Fitting a minibinder to an AraC/XylS-type helix-turn-helix protein

This site posed a problem of mixed chemistry. On the target, an HTH araC/xylS-type domain-containing protein from Acidobacteriota, charged side chains sat among aliphatic and aromatic ones across a mostly helical surface. A binder had to cover nonpolar patches while making up for any water it displaced from polar groups.

Target sequence: MNKADSRDTADRLSAIVANSLDTQAKTQDLARQAYQSRTQFHRLFRIVVEETPGAMRRRLLLERAAYQLAHTGMSVTDVALDANYGSLEAFTRGFRKAFRISPSLYRRMRDPHFH

Starting minibinder, 81 residues: MKFLEVQYKGKRVFVTIGKNSPYSKGYPSYYVSIEGRVLFLSKDKEKVLEKAMEILEKYASDIPREKLEKKLEEVFEEINA

Here is the predicted structure of the unmutated complex.
């Protein structure tokens, strides 16, 4: 598979994951959309996308969380739940790892006079 | 990331264009989203620019294409800075 074919494949597989964020889609459901077995889907995804489908899903949910913090009135707790975190503490750690600041500080920086 | 606010049927719609966080070990890519929903992502900047242009032409059809193209070029320069 040459570079251009690998990028086209990566884009297609990434779109399948991106479109699944509002559901509890399992790997088999994503693989079906890609016309792949579950095992082949994971192997191909790792080869061409260079991360697991689950890792990409978590990253995209954190990008959506950043939007929600910046532009909606959702509580930090509700944002954490919408991002599929089991606790605010786990969400805060994941968000800080991705954005290098806490969810609360991120919101403050986007909403002047937050205090 | 950069939020582009457009008016569509009398309502504000936010189109986001961004690049993955440099602290992420994931697939480094550009992306375009509407209201926080990522619609397309790719390592290929031109593909994301084309997709973002399609979206903006649909949601901001009253703005000339050349003006949208200039705005998108500015946004991509900013997210790469």
């Amino acid at each position: 598979m040459n570079k251009a074919d690998s990028r086209d494949t990566a884009d297609r597989l990434s779109a399948i994951v991106a479109n699944s964020l509002d559901t509890q889609a399992k790997t088999q459901d994503l693989a079906r959309q890609a016309y792949q077995s579950r095992t082949q889907f994971h192997r191909l995804f790792r080869i061409v996308v260079e991360e697991t489908p689950g890792a990409m899903r978590r990253r995209l949910l954190l990008e959506r969380a950043a939007y929600q913090l910046a532009h909606t009135g959702m509580s930090v707790t509700d944002v954490a739940l919408d991002a599929n975190y089991g606790s605010l503490e786990a969400f805060t750690r994941g968000f800080r790892k991705a954005f290098r600041i806490s969810p609360s500080l991120y919101r403050r920086m986007r909403d002047p006079h937050f205090h | 990331m950069k939020f582009l606010e457009v008016q569509y049927k009398g309502k504000r719609v936010f189109v986001t264009i961004g690049k993955n966080s440099p602290y992420s070990k994931g697939y480094p890519s550009y992306y375009v989203s509407i209201e926080g929903r990522v619609l397309f992502l790719s390592k290929d900047k031109e593909k994301v620019l084309e997709k973002a242009m399609e979206i903006l032409e649909k949601y901001a059809s009253d703005i000339p294409r050349e003006k949208l193209e200039k705005k998108l070029e500015e946004v991509f320069e900013e997210i790469n800075a």

Every structure here was predicted, and every verdict on binding was calculated from those models rather than measured. Each mutant was built on the incumbent, the best design at that point, and all swaps were in the binder.

The first mutant, Lys43 to Arg, came out level with the starting design in the prediction. This loop lysine had only grazed target Asp11, whereas arginine formed a salt bridge with target Glu50. An exposed ion pair may barely repay the cost of shedding water, which could explain the tie. The starting design stayed the incumbent.

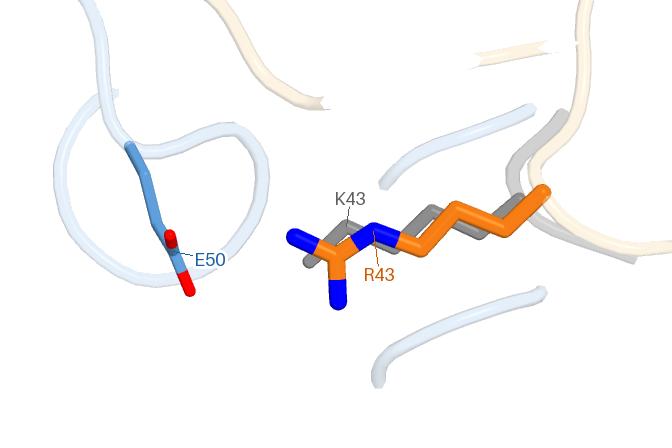
Lys43 to Arg is shown near target Glu50, with the old side chain in gray, the new one in orange and target residues in blue. Here and below, any dashes link polar atoms that lie close in one sampled model; the discussion ignores those that don't recur across predictions.

Pairing Tyr23 to Gly with Glu35 to Asn left predicted binding about the same. Both sat in loops, where Tyr23 had rested against target Arg100 and Glu35 had hydrogen-bonded to target Tyr67. Their smaller replacements hardly reached the target, suggesting that neither original contact was essential. Neither swap was kept.

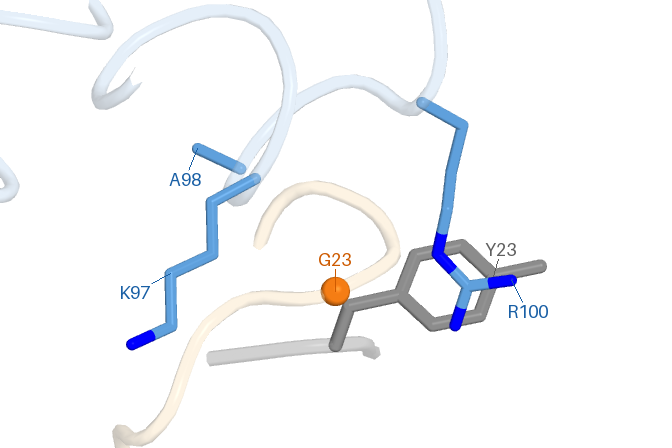
Tyr23 to Gly is shown with target Lys97, Ala98 and Arg100.

Gly36 to Ile was predicted to impair binding. The loop glycine had lain just within reach of target Arg64 and Tyr67, and the mutant could not be placed reliably on the target. A branched side chain may have crowded that spot or strained a turn suited to glycine.

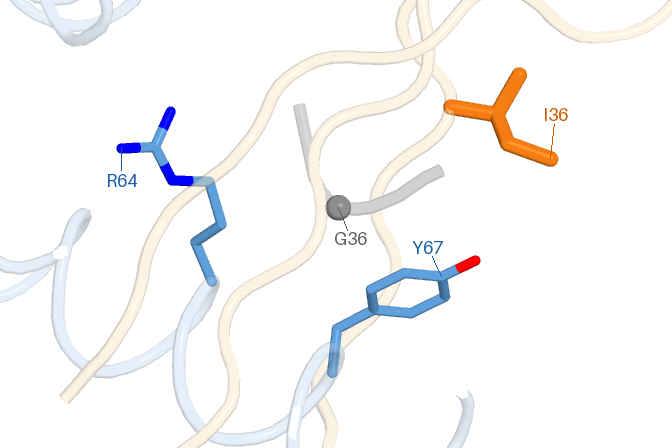
Gly36 to Ile is overlaid on the earlier design's pose, beside target Arg64 and Tyr67.

Phe14 to Tyr, on the second strand, made no real difference in silico and was dropped. Either ring lay against target Tyr67 and His71, so the hydroxyl apparently added little. Elsewhere, binder Asn20 gained packing against target Arg59, while binder Tyr27 lost its contacts with target Ala10 and Asp11.

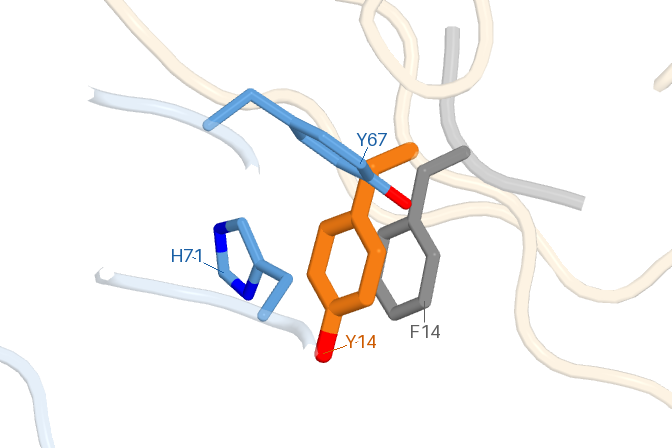
Phe14 to Tyr appears beside target Tyr67 and His71.

A mutant combining Phe3 to Tyr, Arg37 to Ala and Phe40 to Met came out behind in the prediction. Phe3, on the first strand, had packed against target Tyr67, Ala70 and His71. On the fourth strand, Arg37 had formed a salt bridge with target Asp22, while Phe40 had no consistent partner. With no dependable model of the complex, none of the swaps could be singled out.

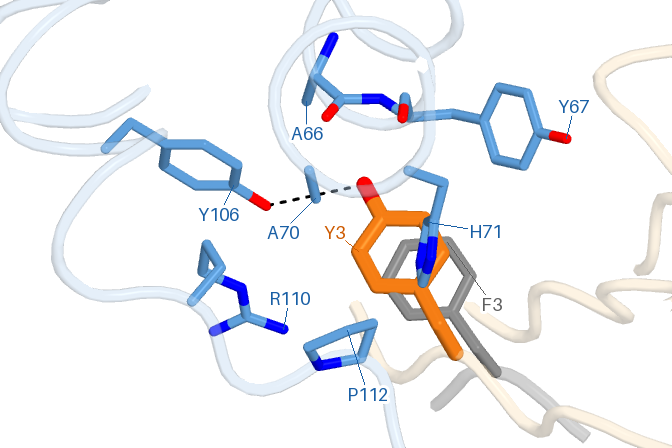
Phe3 to Tyr is shown among target residues including Tyr67, Ala70 and His71.

Lys19 to Pro was predicted to improve binding, and this mutant became the incumbent. The loop lysine had made no lasting contact and proline only brushed target Glu63, but their neighbors changed considerably. Binder Asn20 and Ser21 gained backbone hydrogen bonds to target Glu63, and Ser21 settled against target Phe99. Asn20 gave up its hydrogen bond to target Arg59, and binder Tyr27 lost hold of target Ala10 and Asp11. Proline restricts the backbone, so it plausibly held the loop in a shape that presented amide groups to the carboxylate.

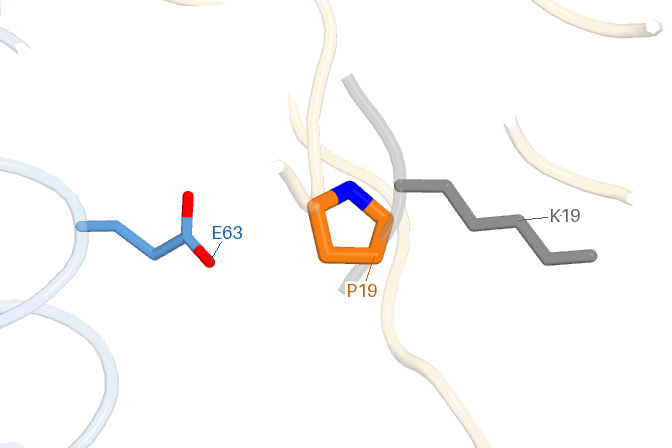
Lys19 to Pro is drawn with target Glu63.

Tried on this new background, Lys43 to Arg underperformed in silico. In the incumbent, the lysine hydrogen-bonded to the backbone of target Val48 and Val49, packed against that same Val49 and paired with target Glu50. Arginine merely skimmed target Asp11 and Val48. It seemed to have displaced a well-seated residue, and new packing between binder Glu35 and target Tyr67 did not compensate.

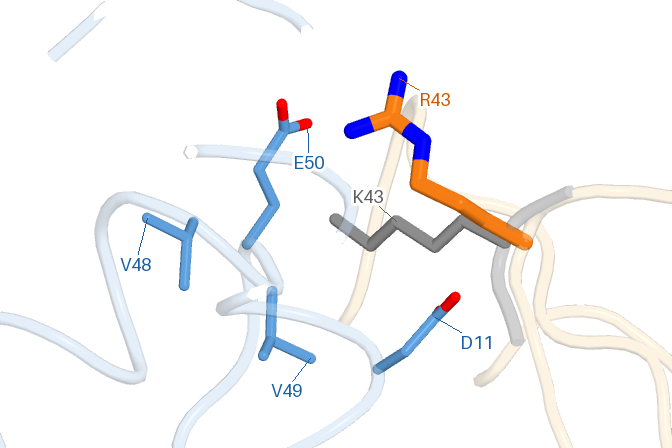
Lys43 to Arg is shown with target Asp11, Val48, Val49 and Glu50.

Tyr27 to His together with Val38 to Ile came out ahead in the prediction, and both were carried forward. Loop residue 27 went from a marginal contact with target Glu50 to no stable contact. On the fourth strand, valine had packed against target Ala18, whereas the larger isoleucine met target Leu60. A better hydrophobic fit was a reasonable explanation, though neither swap was tested alone.

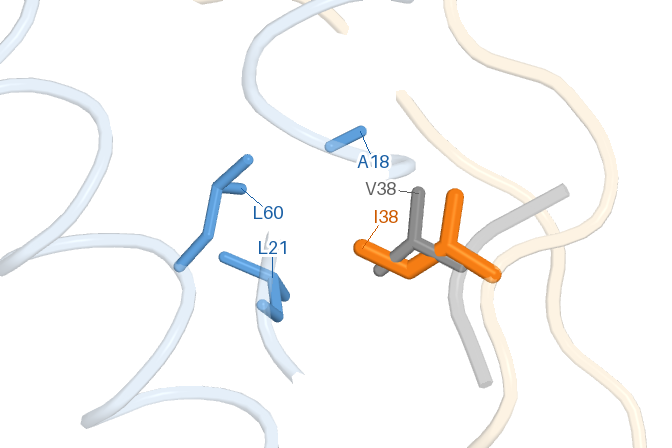
Val38 to Ile appears with target Ala18, Leu21 and Leu60.

With Ser21 to Tyr, predicted binding was weaker. The loop serine had made a backbone hydrogen bond to target Glu63 and also bonded to the backbone of target Ala98. Tyrosine packed against target Glu63, Ala98 and Phe99 but made neither bond, and binder Pro22 lost its contact with target Phe99. Although binder Ile38 picked up target Ala18, added bulk appeared a poor trade for those hydrogen bonds.

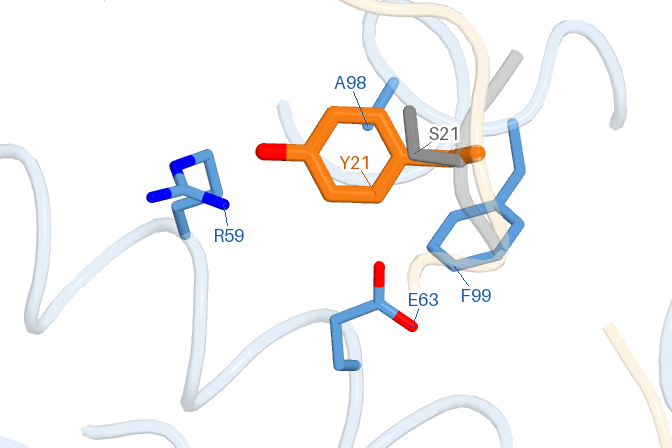
Ser21 to Tyr is shown among target Arg59, Glu63, Ala98 and Phe99.

The mutant carrying Tyr31 to His, on the third strand, was predicted to bind far worse. Tyrosine had both leaned on target Glu63 and hydrogen-bonded to it, while the shorter histidine scarcely reached it. Binder Asn20 also lost its backbone bond to that glutamate, binder Pro22 its packing against target Phe99, and binder Arg37 its salt bridge with target Asp22. The spread of losses suggested that Tyr31 helped position much of the interface.

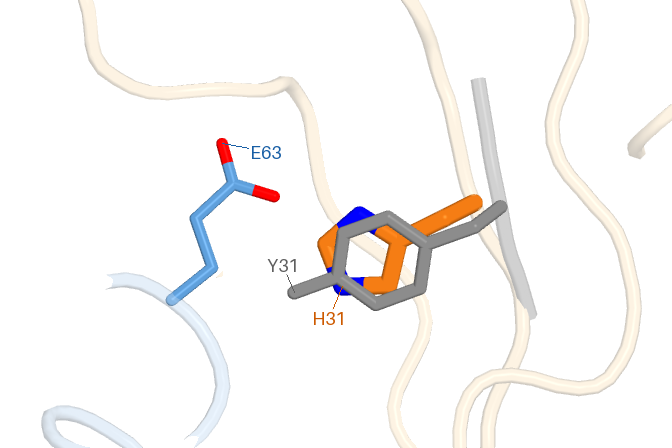
Tyr31 to His is drawn beside target Glu63.

Together, Lys2 to Ala, Leu4 to Ile and Ser29 to Thr outperformed the incumbent in silico, and all were kept. Loop position 2 and first-strand position 4 had no persistent target contact before or after. Ser29, in a loop, had lightly touched target Ser14, Met56 and Arg59, whereas threonine packed against that methionine. Binder Ile38 also gained target Ala18. Threonine's extra methyl group could suit such a nonpolar neighbor, but the other swaps might have contributed through the binder's fold.

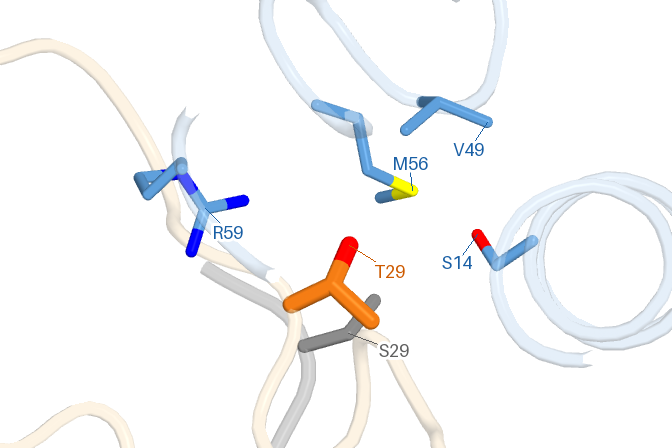
Ser29 to Thr is shown with target Ser14, Val49, Met56 and Arg59.

Asp44 to Asn was predicted to bind about as well as the incumbent and was not retained. The loop aspartate had only a glancing contact with target Arg7, and asparagine had no regular partner, so this negative charge seemed to matter little.

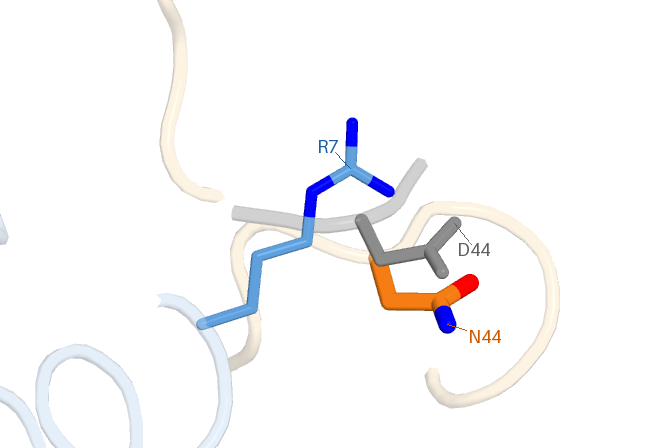
Asp44 to Asn appears near target Arg7.

Pro19 to Arg fell behind in the prediction. Neither residue did more than graze the target, but binder Asn20 and Ser21 lost their backbone bonds to target Glu63, and Ser21 came away from target Phe99. These were the very contacts that had arrived with proline, supporting the idea that it shaped the loop. New contacts from binder Met1 to target Ala66 and from binder His27 to target Glu50 did not make up the difference.

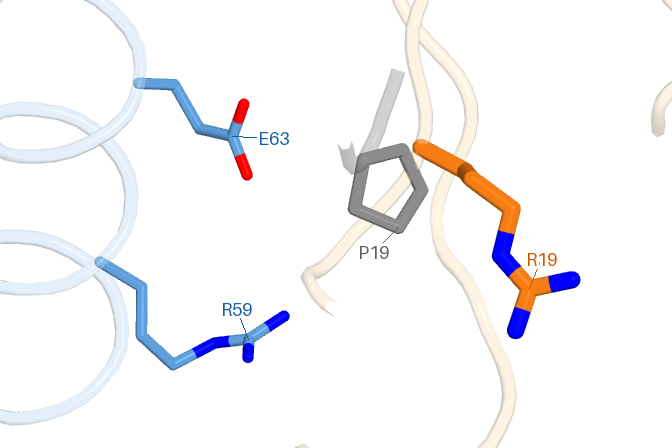
Pro19 to Arg is drawn with target Arg59 and Glu63.

Predicted binding became far weaker with Lys47 to Glu, in the first helix. Lysine had formed a salt bridge with target Asp8. Glutamate paired with target Arg7 instead, and the binder shifted on the target. Repulsion from target Asp8 and Asp11 may have driven that move, leaving a new salt bridge in a poorer overall arrangement.

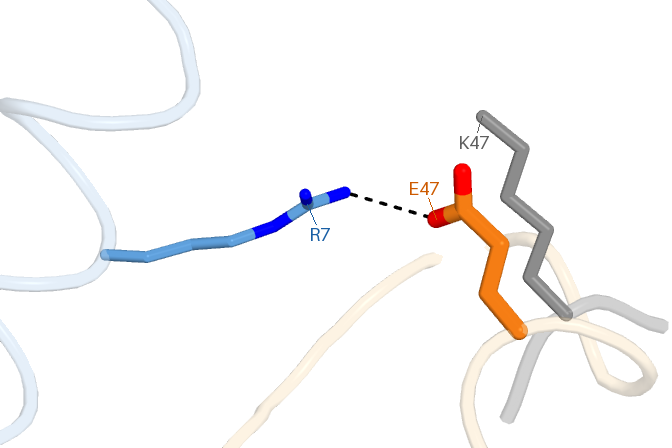
Lys47 to Glu is shown near target Arg7, with the old binder overlaid on the new pose.

The combination of Tyr23 to Trp and Gly36 to Leu was predicted to bind worse. Tyr23 by then had no steady partner, while tryptophan packed against target Arg59, Leu62 and Ala98 and shared a main-chain hydrogen bond with that alanine. Leucine lay against target Arg64, Tyr67 and Gln68, where glycine had hardly made contact. However, the binder moved, and its Lys43 lost both packing and a hydrogen bond with target Val49. The local gains apparently came at the expense of fit elsewhere.

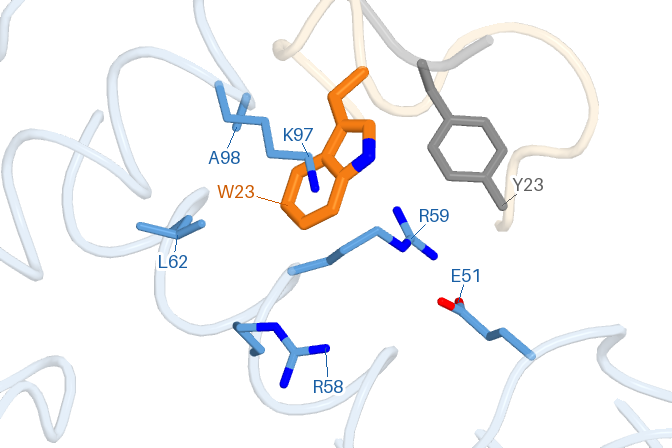
Tyr23 to Trp appears among target residues including Arg59, Leu62 and Ala98.

A mutant with the loop swaps Pro19 to Tyr, Asn20 to Lys and Glu35 to Trp came out far behind in the prediction. In the incumbent, Pro19 had sat at the fringe of the interface, the Asn20 backbone had bonded to target Glu63, and Glu35 had packed against and hydrogen-bonded to target Tyr67. The mutant yielded no trustworthy binding geometry. Losing proline probably played a part, but the contacts could not apportion the damage.

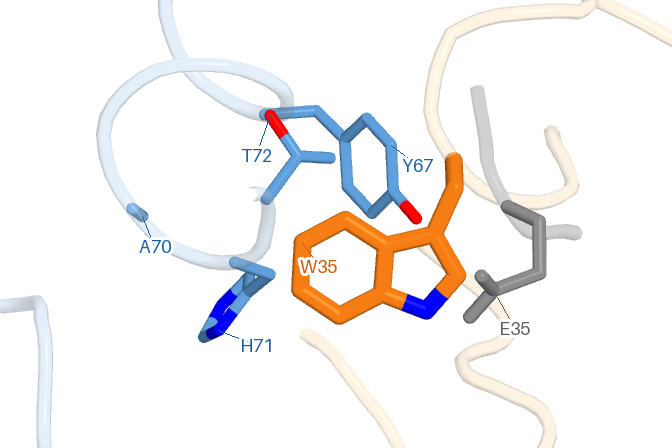
Glu35 to Trp is overlaid on the earlier design's pose, near target Tyr67, Ala70, His71 and Thr72.

Tyr31 to Leu underperformed badly in silico. Tyrosine's hydrogen bond and packing with target Glu63 gave way to faint contacts with target Leu60 and Glu63, and binder Phe3 slipped off target Tyr67. Taken with the histidine result, this suggested that neither a smaller polar ring nor hydrophobic bulk could replace tyrosine's long reach and hydroxyl.

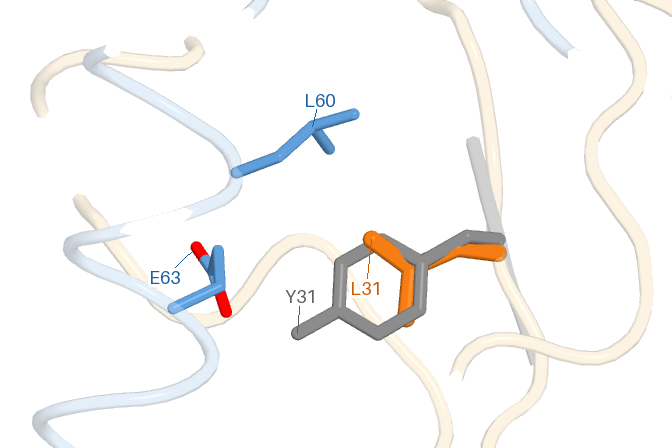
Tyr31 to Leu is shown beside target Leu60 and Glu63.

When Lys43 to Arg was made in the incumbent that now carried Thr29 and Ile38, predicted binding was stronger, and the swap was kept. Arginine preserved lysine's backbone hydrogen bond to target Asp11 and its bond to the backbone of target Val49. It traded packing against that valine for packing against target Ala10 and added a salt bridge with target Glu50. Meanwhile, binder Met1 gained target Ala66 and binder Phe3 lost target Tyr67. The same swap had earlier tied and then lost, so its value probably depended on a background that let it form the salt bridge and the hydrogen bonds together.

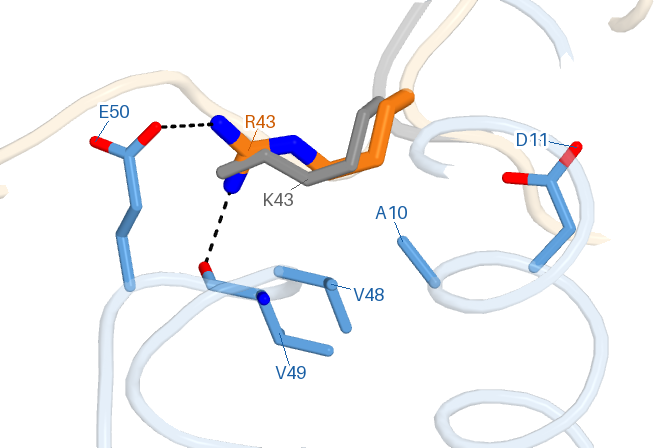
Lys43 to Arg is drawn with target Ala10, Asp11, Val48, Val49 and Glu50.

That mutant was the best design overall, with a confidently modelled interface and far stronger predicted binding than the start. It carried Lys2 to Ala, Leu4 to Ile, Lys19 to Pro, Tyr27 to His, Ser29 to Thr, Val38 to Ile and Lys43 to Arg.

Final sequence: MAFIEVQYKGKRVFVTIGPNSPYSKGHPTYYVSIEGRILFLSRDKEKVLEKAMEILEKYASDIPREKLEKKLEEVFEEINA

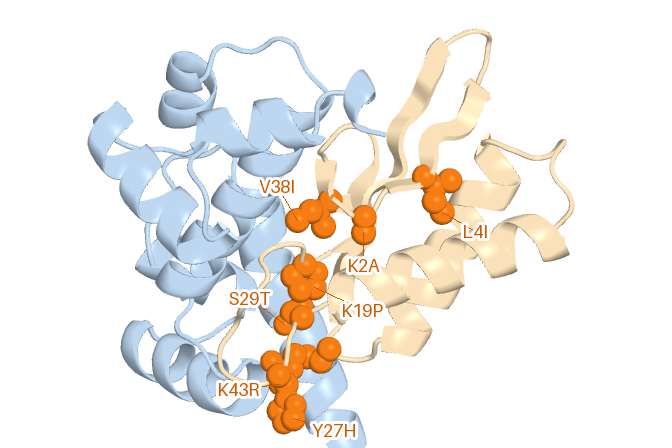
The whole final complex is shown with the target in pale blue, the binder in pale orange and the side chains that differ from the start as orange spheres.

Above all, the predictions favored a binder that surrounded target Glu63 with hydrogen bonds. That meant tyrosine at binder position 31, a small polar serine at 21, and proline at 19, which apparently oriented the backbone of residues 20 and 21. They also favored positive charge facing the target's other acids, with binder Lys47 opposite target Asp8 and a basic residue at binder position 43 near target Glu50. Arginine led there only when it also hydrogen-bonded to target Asp11 and Val49.

For packing, the favored design used modest side chains, placing binder Thr29 against target Met56, binder Ile38 against target Leu60, and binder Leu41 against target Ser14 and Ala18. An aromatic ring at binder position 14 covered target Tyr67 and His71. The predictions went against shortening binder residue 31, reversing the charge at 47, replacing the proline at 19, and putting bulky side chains at 21 or 36, even where that bulk made new contacts.